Biochemist: The target is a DUF2203 domain-containing protein from unclassified Candidatus Eisenbacteria: MKLTLFSIDEANETLARIRPELERLVGTKRAFDRLQRRVDVLSLASAGAGPTNPDAVELKNLLERRRVLGERLKEGVNAVQRSGCVVKDLERGLVDFYSIAGDRLIFLCWQLGEPEVQHWHSLESGFQGRQPLKPTERS

The starting antibody Fv is: VH: QVQLVQSGAEVKKPGASVKVSCKASGYNFLRSYMNWVRQAPGQGLEWMGDILVILSETQYDKKFQGRVTMTRDTSISTAYMELSRLRSDDTAVYYCARIDLHTDPHGGMDVWGQGTTVTVSS VL: DIQMTQSPSFLSASVGDRVTITCRASQGIYDDLAWYQQKPEKAPKRLIYAASSLASGVPSRFSGSGSGTEFTLTISSLQPEDFATYYCQQLESDPLTFGQGTKLEIK

Structure prediction before any mutation:
Amino acid sequence: MKLTLFSIDEANETLARIRPELERLVGTKRAFDRLQRRVDVLSLASAGAGPTNPDAVELKNLLERRRVLGERLKEGVNAVQRSGCVVKDLERGLVDFYSIAGDRLIFLCWQLGEPEVQHWHSLESGFQGRQPLKPTERS
Amino acid sequence: QVQLVQSGAEVKKPGASVKVSCKASGYNFLRSYMNWVRQAPGQGLEWMGDILVILSETQYDKKFQGRVTMTRDTSISTAYMELSRLRSDDTAVYYCARIDLHTDPHGGMDVWGQGTTVTVSS
Amino acid sequence: DIQMTQSPSFLSASVGDRVTITCRASQGIYDDLAWYQQKPEKAPKRLIYAASSLASGVPSRFSGSGSGTEFTLTISSLQPEDFATYYCQQLESDPLTFGQGTKLEIK
């Protein structure tokens, strides 16, 4: 997919359209991770057990549920990224938008829970290096 | 007023190289991909590759990988395509065409150069 | 690579006719498709982008439709200046492949 550049206003408009799906995806990611932890425990508890062991039966059911959630996550992330944004951390609901400052490519950065895009960072840095947008840069 | 102006026609021998230029005006050159598309006589359009101008990152069709180099000079808003080890079947019109970087269309090549005829003959 | 197949390869029609050209992708490309018109010895001109959006300055008799793998360019009332070759192009993934073209001749 070709790179799309966003102004601050364009990023916020896109965010308003995709936010409901992002919220669903964060919830699905959290459910997936909870399920993964249960899978890890049952994998240890059922090691060497026969197929009729209750832990082995439950593990099989959890693996199928994990598969379904994994497919839903993949499809949802792909759908969100078709708007031109980049999902950087689905657990946090972290999304970046390509933008330009002078002749330099940057990311406008948003995290679930923030009302709008309020930060940016360089392509080389991540969430840890993000900086607030100056008041004159906000739409 | 957005315009792409290409260098003039070239006649080359097999085994030589050709470098075609494409000068952009009327828009921010950094906010684009520059594509190169060729058309052999009587044939269809063939995508050769592109360059993301701001990063100088290239993608080439595998058919041309190893023979094509796409570059740009941002100080003069000019893109270049160089094709080496020319063969007679490289005879074609070579076009530059931009794809604009913005949220609305991922919608193809909205501005084209006039084309540069390259003739490869023995 | 995504292959784009146009039909028909050649079409002859009269002024005022409704003309339809189709384009099929070898795999799903969503709506990442553009249509171009090329007149003899001229550069191509974009007519349609995103499968159905009309490019600036293009007459309203041109329209595009479709999604996924099947796409259509329609000229609702053919004019003498529409004599040209028409190409579709997918923009989903590199290489950005074109269809083989449809040559439209006016009777």

Where is the site?

Structural biologist: It spans the target's N-terminal loop, M1 to S7, helical E10 and R82, and a strand-and-loop patch from I100 to L105. Antibody residues carry H: or L: and are numbered sequentially along each chain. All structures, and every verdict on binding, come from computation rather than measurement.

Biochemist: What about H:L101V, L:D31R and L:E92R?

Structural biologist: H:L101 rests against L3 and L5, and both acids form salt bridges with R82. Predicted affinity falls. No reliable pose emerges, but the arginines plausibly repel R82.

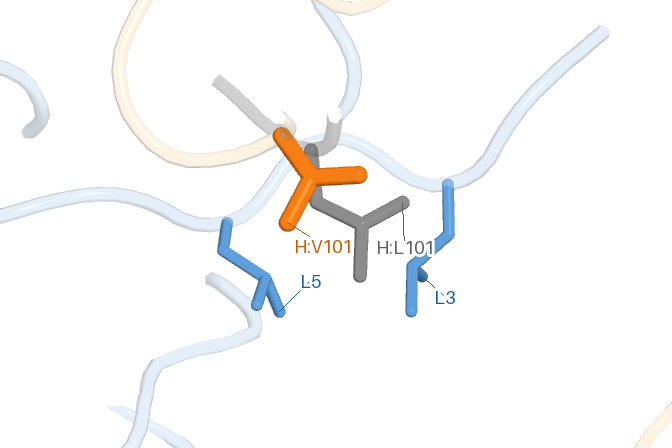
H:L101V beside L3 and L5, with the old side chain gray, the new orange and target residues blue. Throughout, dashed lines are the polar contacts of just the one model drawn; the text counts only contacts that most of the models share.

Biochemist: And H:R31F, H:H106L and L:D94T?

Structural biologist: H:R31 lies against L5 and I100, H:H106 grazes M1 and K2, and L:D94 pairs with K2. This candidate badly underperforms in silico. Its placement is uncertain, though losing an acid beside K2 may contribute.

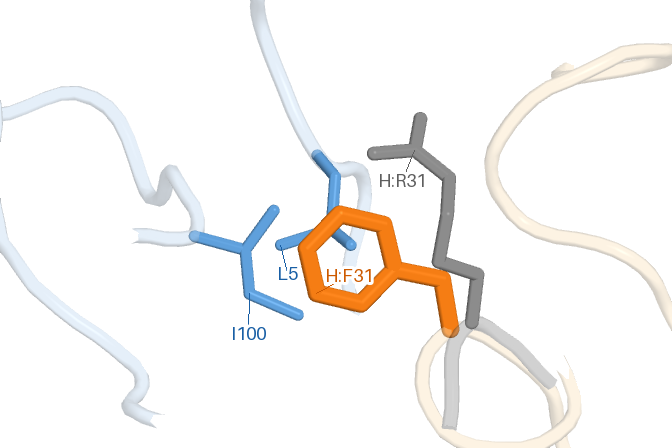
H:R31F, laid onto the earlier pose, with L5 and I100.

Biochemist: How do H:T103K and H:P105R fare?

Structural biologist: H:T103 brushes T4, L5 and E10, while H:P105 has no lasting contact. The modelled interface improves, making this the incumbent, the design that further changes build on. H:K103 meets T4, F6 and E10, although near the like-charged R17, and H:R105 finds no steady partner. Either change could be responsible.

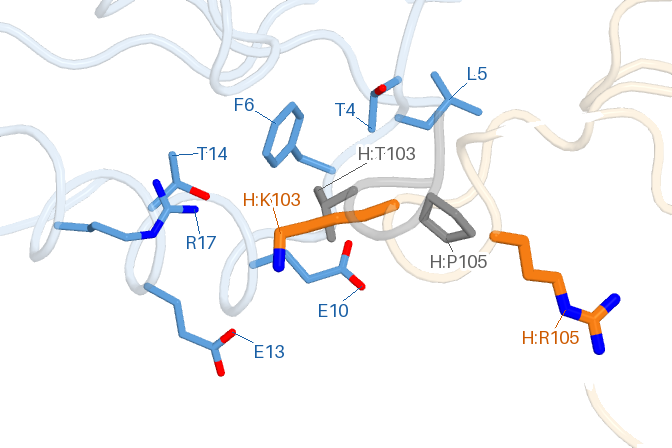
H:T103K and H:P105R, with T4, F6, E10 and R17.

Biochemist: What of H:L30H, H:D50W and H:I54L?

Structural biologist: H:L30 touches D103, H:D50 bridges to K2, and H:I54 nestles among I100, D103, R104 and L105. The modelled interaction gets much weaker, with no dependable pose. Replacing a partner of K2 with bulky tryptophan is one possible cause.

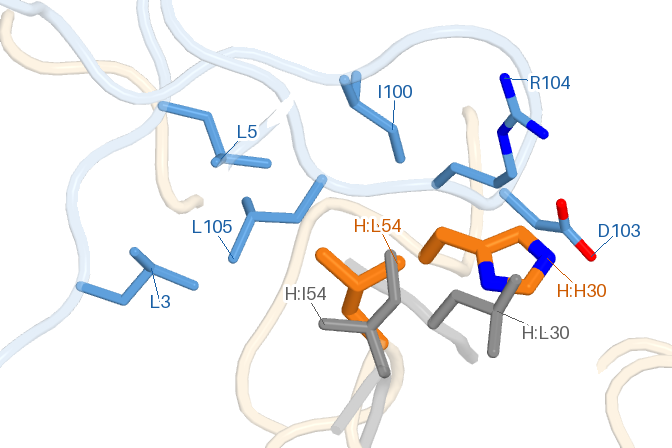
H:I54L and H:L30H, with I100, D103, R104 and L105.

Biochemist: And H:L101M with H:H106E?

Structural biologist: H:L101 contacts L3 and L5, sharing a backbone hydrogen bond with L5, and H:H106 skims M1 and T4. Predicted affinity is about level, so the incumbent stays. Methionine keeps the leucine's contacts and glutamate engages nothing steadily, suggesting that another hydrophobic side chain can serve at H:101.

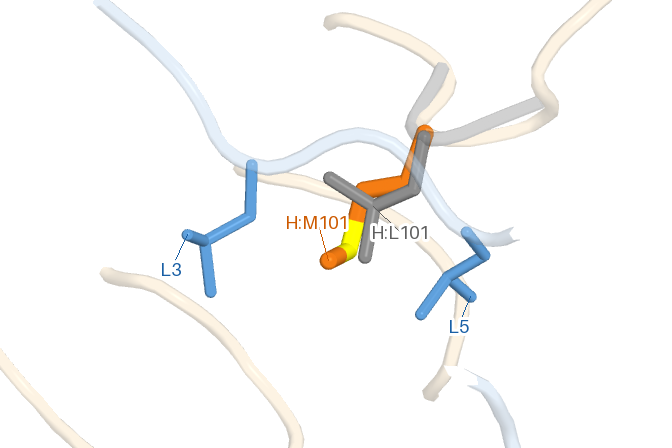
H:L101M beside L3 and L5.

Biochemist: What does L:E92W do alone?

Structural biologist: The glutamate forms a salt bridge with R82, and replacing it is expected to hurt. Tryptophan leans on M1 instead, which apparently cannot repay the lost charge pairing.

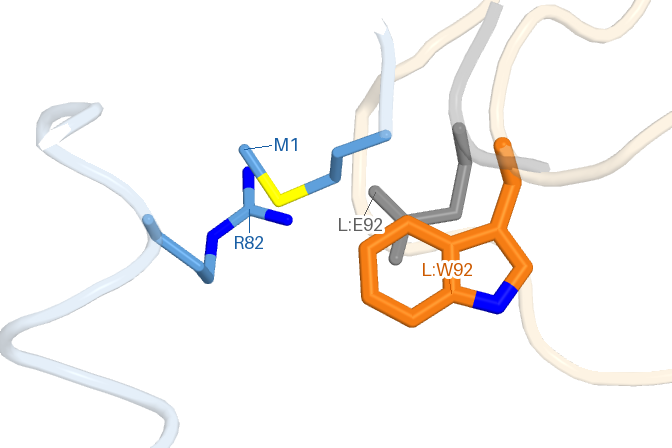
L:E92W with M1 and R82.

Biochemist: And the reversion H:K103T?

Structural biologist: The lysine touches T4, F6 and E10. The candidate performs about equally in silico, and H:K103 stays. Threonine makes no stable contact, the pose shifts, and both the H:R31 contact with I100 and the H:L101 backbone bond disappear. The lysine seems dispensable, so H:P105R may explain the earlier gain, though its contacts don't show how.

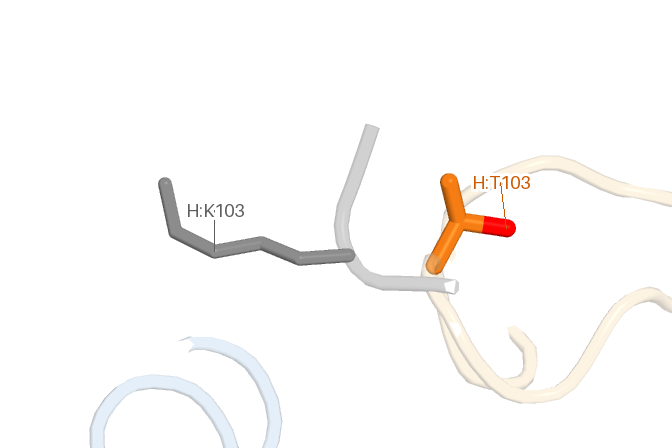
H:K103T, with the old binder laid onto the new pose.

Biochemist: What about H:R31Q, H:D104P and L:S93D?

Structural biologist: H:R31 contacts L5 and I100, H:D104 sits near the like-charged E10, and L:S93 has no regular partner. Predicted affinity rises, and all three carry forward. Glutamine keeps the arginine's contacts, proline settles against L3 and T4, and L:D93 remains unengaged. H:H102 and H:R105 gain hydrogen bonds to the backbones of L5 and R82 respectively, though the latter brings two positive charges close. Relieving repulsion at E10 may help, but no change is isolated.

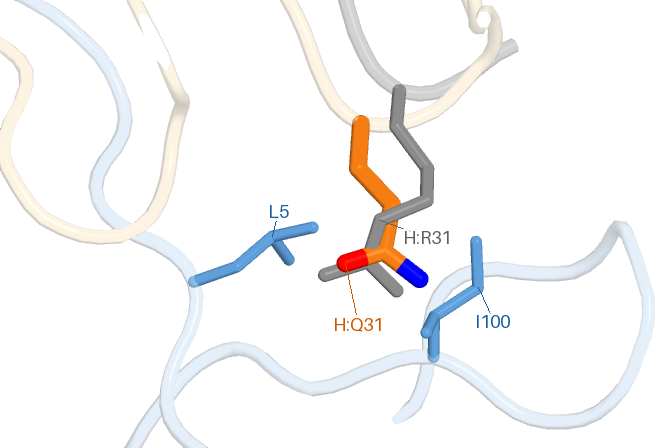
H:R31Q beside L5 and I100.

Biochemist: How about H:Y33F with H:R105K?

Structural biologist: H:Y33 lies along K2 and hydrogen-bonds to the L3 backbone, while H:R105 touches R82 and bonds to its backbone. The modelled interface deteriorates. Phenylalanine still meets K2, but lysine retains only the like-charge proximity to R82. Both hydrogen bonds vanish, probably explaining the cost of such conservative changes.

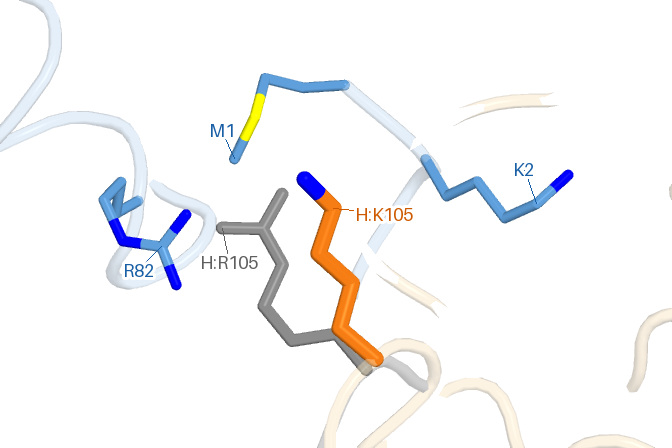
H:R105K with M1, K2 and R82.

Biochemist: And H:L30Y with H:L52F?

Structural biologist: H:L30 rests on D103, and H:L52 only just reaches L3. Predicted affinity falls sharply. Tyrosine keeps D103, phenylalanine meets L3 and L105, and H:I54 gains D103, while H:L101 loses L3. The rings may crowd the site, but the contacts hardly explain so large a drop.

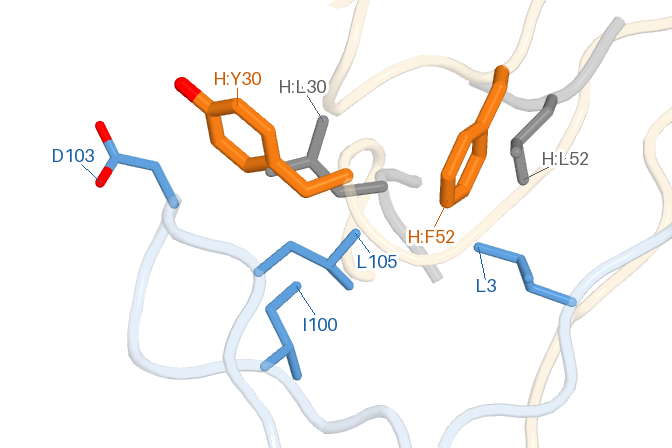
H:L30Y and H:L52F, with L3, D103 and L105.

Biochemist: What happens with H:Q31E, H:H102R and H:R105P?

Structural biologist: H:Q31 touches L5 and I100. H:H102 contacts L5 and F6 and hydrogen-bonds to E10 and the L5 backbone, and H:R105 holds R82. The modelled interaction is essentially unchanged, so the incumbent stands. Glutamate touches only L5, arginine stays against L5 and trades the hydrogen bonds for an E10 salt bridge, and proline releases R82. Gains and losses may cancel.

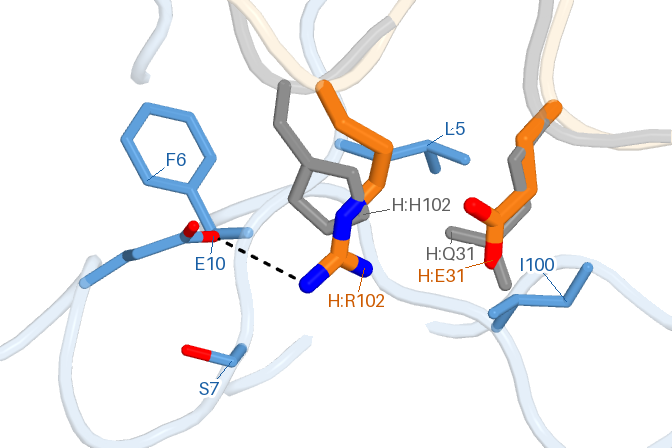
H:H102R and H:Q31E, with L5, F6, E10 and I100.

Biochemist: And H:Q31E by itself?

Structural biologist: Again the glutamine starts against L5 and I100. This candidate outperforms the incumbent in silico and replaces it. Glutamate keeps both contacts, while H:I54 picks up D103 and H:H106 picks up K2. With no new salt bridge, the benefit may come from subtly better seating.

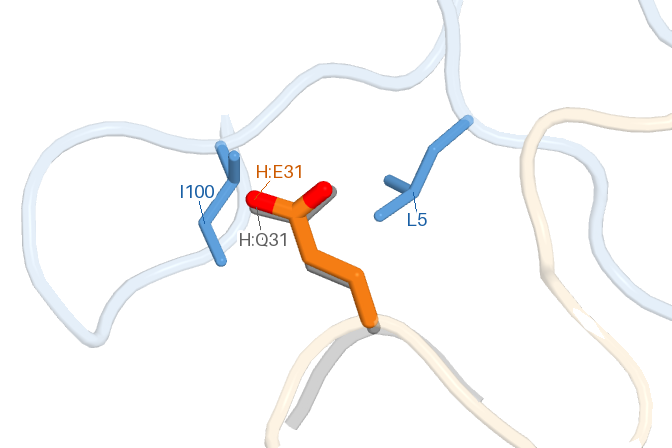
H:Q31E beside L5 and I100.

Biochemist: What of H:D50F with H:H102A?

Structural biologist: H:D50 pairs with K2, and H:H102 bonds to L5 and E10. The modelled interaction becomes far weaker. Phenylalanine merely grazes M1, and alanine L5. K2 leaves H:Y33 and pairs with L:D32 and L:E92, which seemingly cannot make up for the polar contacts lost at both positions.

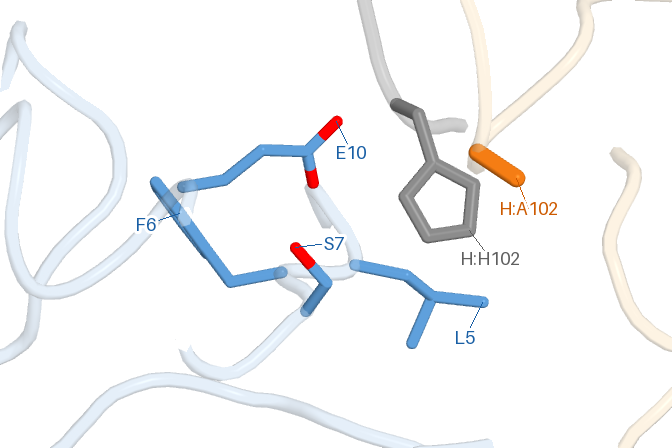
H:H102A with L5, F6, S7 and E10.

Biochemist: How do H:I54Q and H:H102W fare?

Structural biologist: The isoleucine sits in the I100 to L105 patch, and the histidine links L5 and E10. Together the changes are expected to hurt greatly. Glutamine bonds to the D103 backbone and keeps L105, but loses I100 and R104. Tryptophan spreads over L5, F6, S7 and I100 without histidine's hydrogen bonds. Each probably brings unsuitable chemistry to its spot.

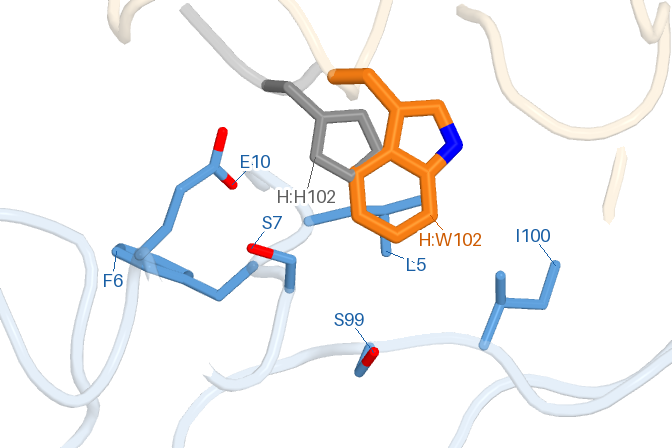
H:H102W with L5, F6, S7, E10 and I100.

Biochemist: And H:Y33L with H:I54R?

Structural biologist: H:Y33 holds K2 and the L3 backbone, and H:I54 occupies that same patch. The modelled interface deteriorates severely. Arginine retains much of the patch and bonds to the D103 backbone, but leucine meets M1 instead. The pose shifts, bringing H:D50, H:L52 and H:Q59 onto M1 and separating H:D50 from K2, while H:H102 loses its E10 bond and H:L30 its D103 contact. The target's N-terminus appears to slip out of register.

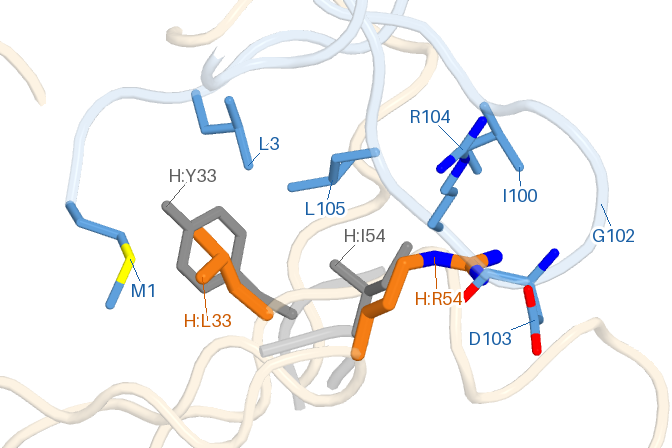
H:I54R and H:Y33L, with M1, L3, I100, D103 and L105.

Biochemist: What about H:H102S with H:K103T?

Structural biologist: H:H102 bonds to L5 and E10, whereas H:K103 now lacks a steady partner. Predicted affinity drops steeply. Serine scarcely reaches E10 and threonine brushes T4 and L5, although H:P104 gains F6 and E10. Since H:K103T was neutral in an earlier background, losing the histidine is the likelier cause.

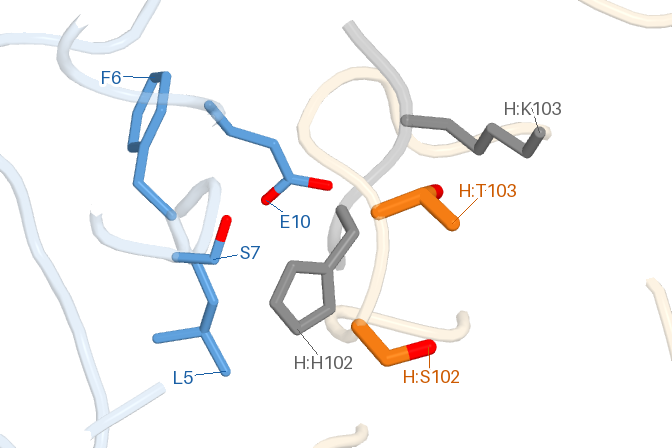
H:H102S and H:K103T, with L5, F6, S7 and E10.

Biochemist: Which design comes out best overall?

Structural biologist: The one carrying H:R31E, H:T103K, H:D104P, H:P105R and L:S93D. It far outperforms the start in silico, with a confidently predicted interface: VH: QVQLVQSGAEVKKPGASVKVSCKASGYNFLESYMNWVRQAPGQGLEWMGDILVILSETQYDKKFQGRVTMTRDTSISTAYMELSRLRSDDTAVYYCARIDLHKPRHGGMDVWGQGTTVTVSS VL: DIQMTQSPSFLSASVGDRVTITCRASQGIYDDLAWYQQKPEKAPKRLIYAASSLASGVPSRFSGSGSGTEFTLTISSLQPEDFATYYCQQLEDDPLTFGQGTKLEIK

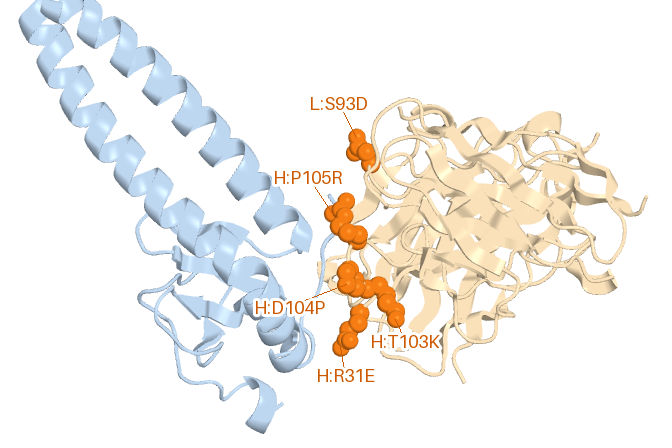
The final complex, with the target pale blue, the binder pale orange and side chains that differ from the start as orange spheres.

Biochemist: So what does this target want from a binder?

Structural biologist: The predictions favor acids facing its basic residues: H:D50 and L:D94 at K2, and L:D32 and L:E92 at R82. They favor side chains that hydrogen-bond to the N-terminal backbone, H:Y33 at L3 and H:H102 at L5, with the histidine also reaching E10. Aliphatic residues suit H:30, H:52, H:54 and H:101, around L3, L5 and the I100 to L105 patch. Glutamate is preferred over glutamine at H:31, and H:P104 and H:R105 accompany gains, while H:103 looks permissive.

They disfavor removing or reversing those acids, putting aromatic rings at H:30 and H:52 together, making H:54 polar, or giving up the polar contacts of H:33 and H:102. Most of those warnings come from combined changes, so the blame on any single position remains an inference.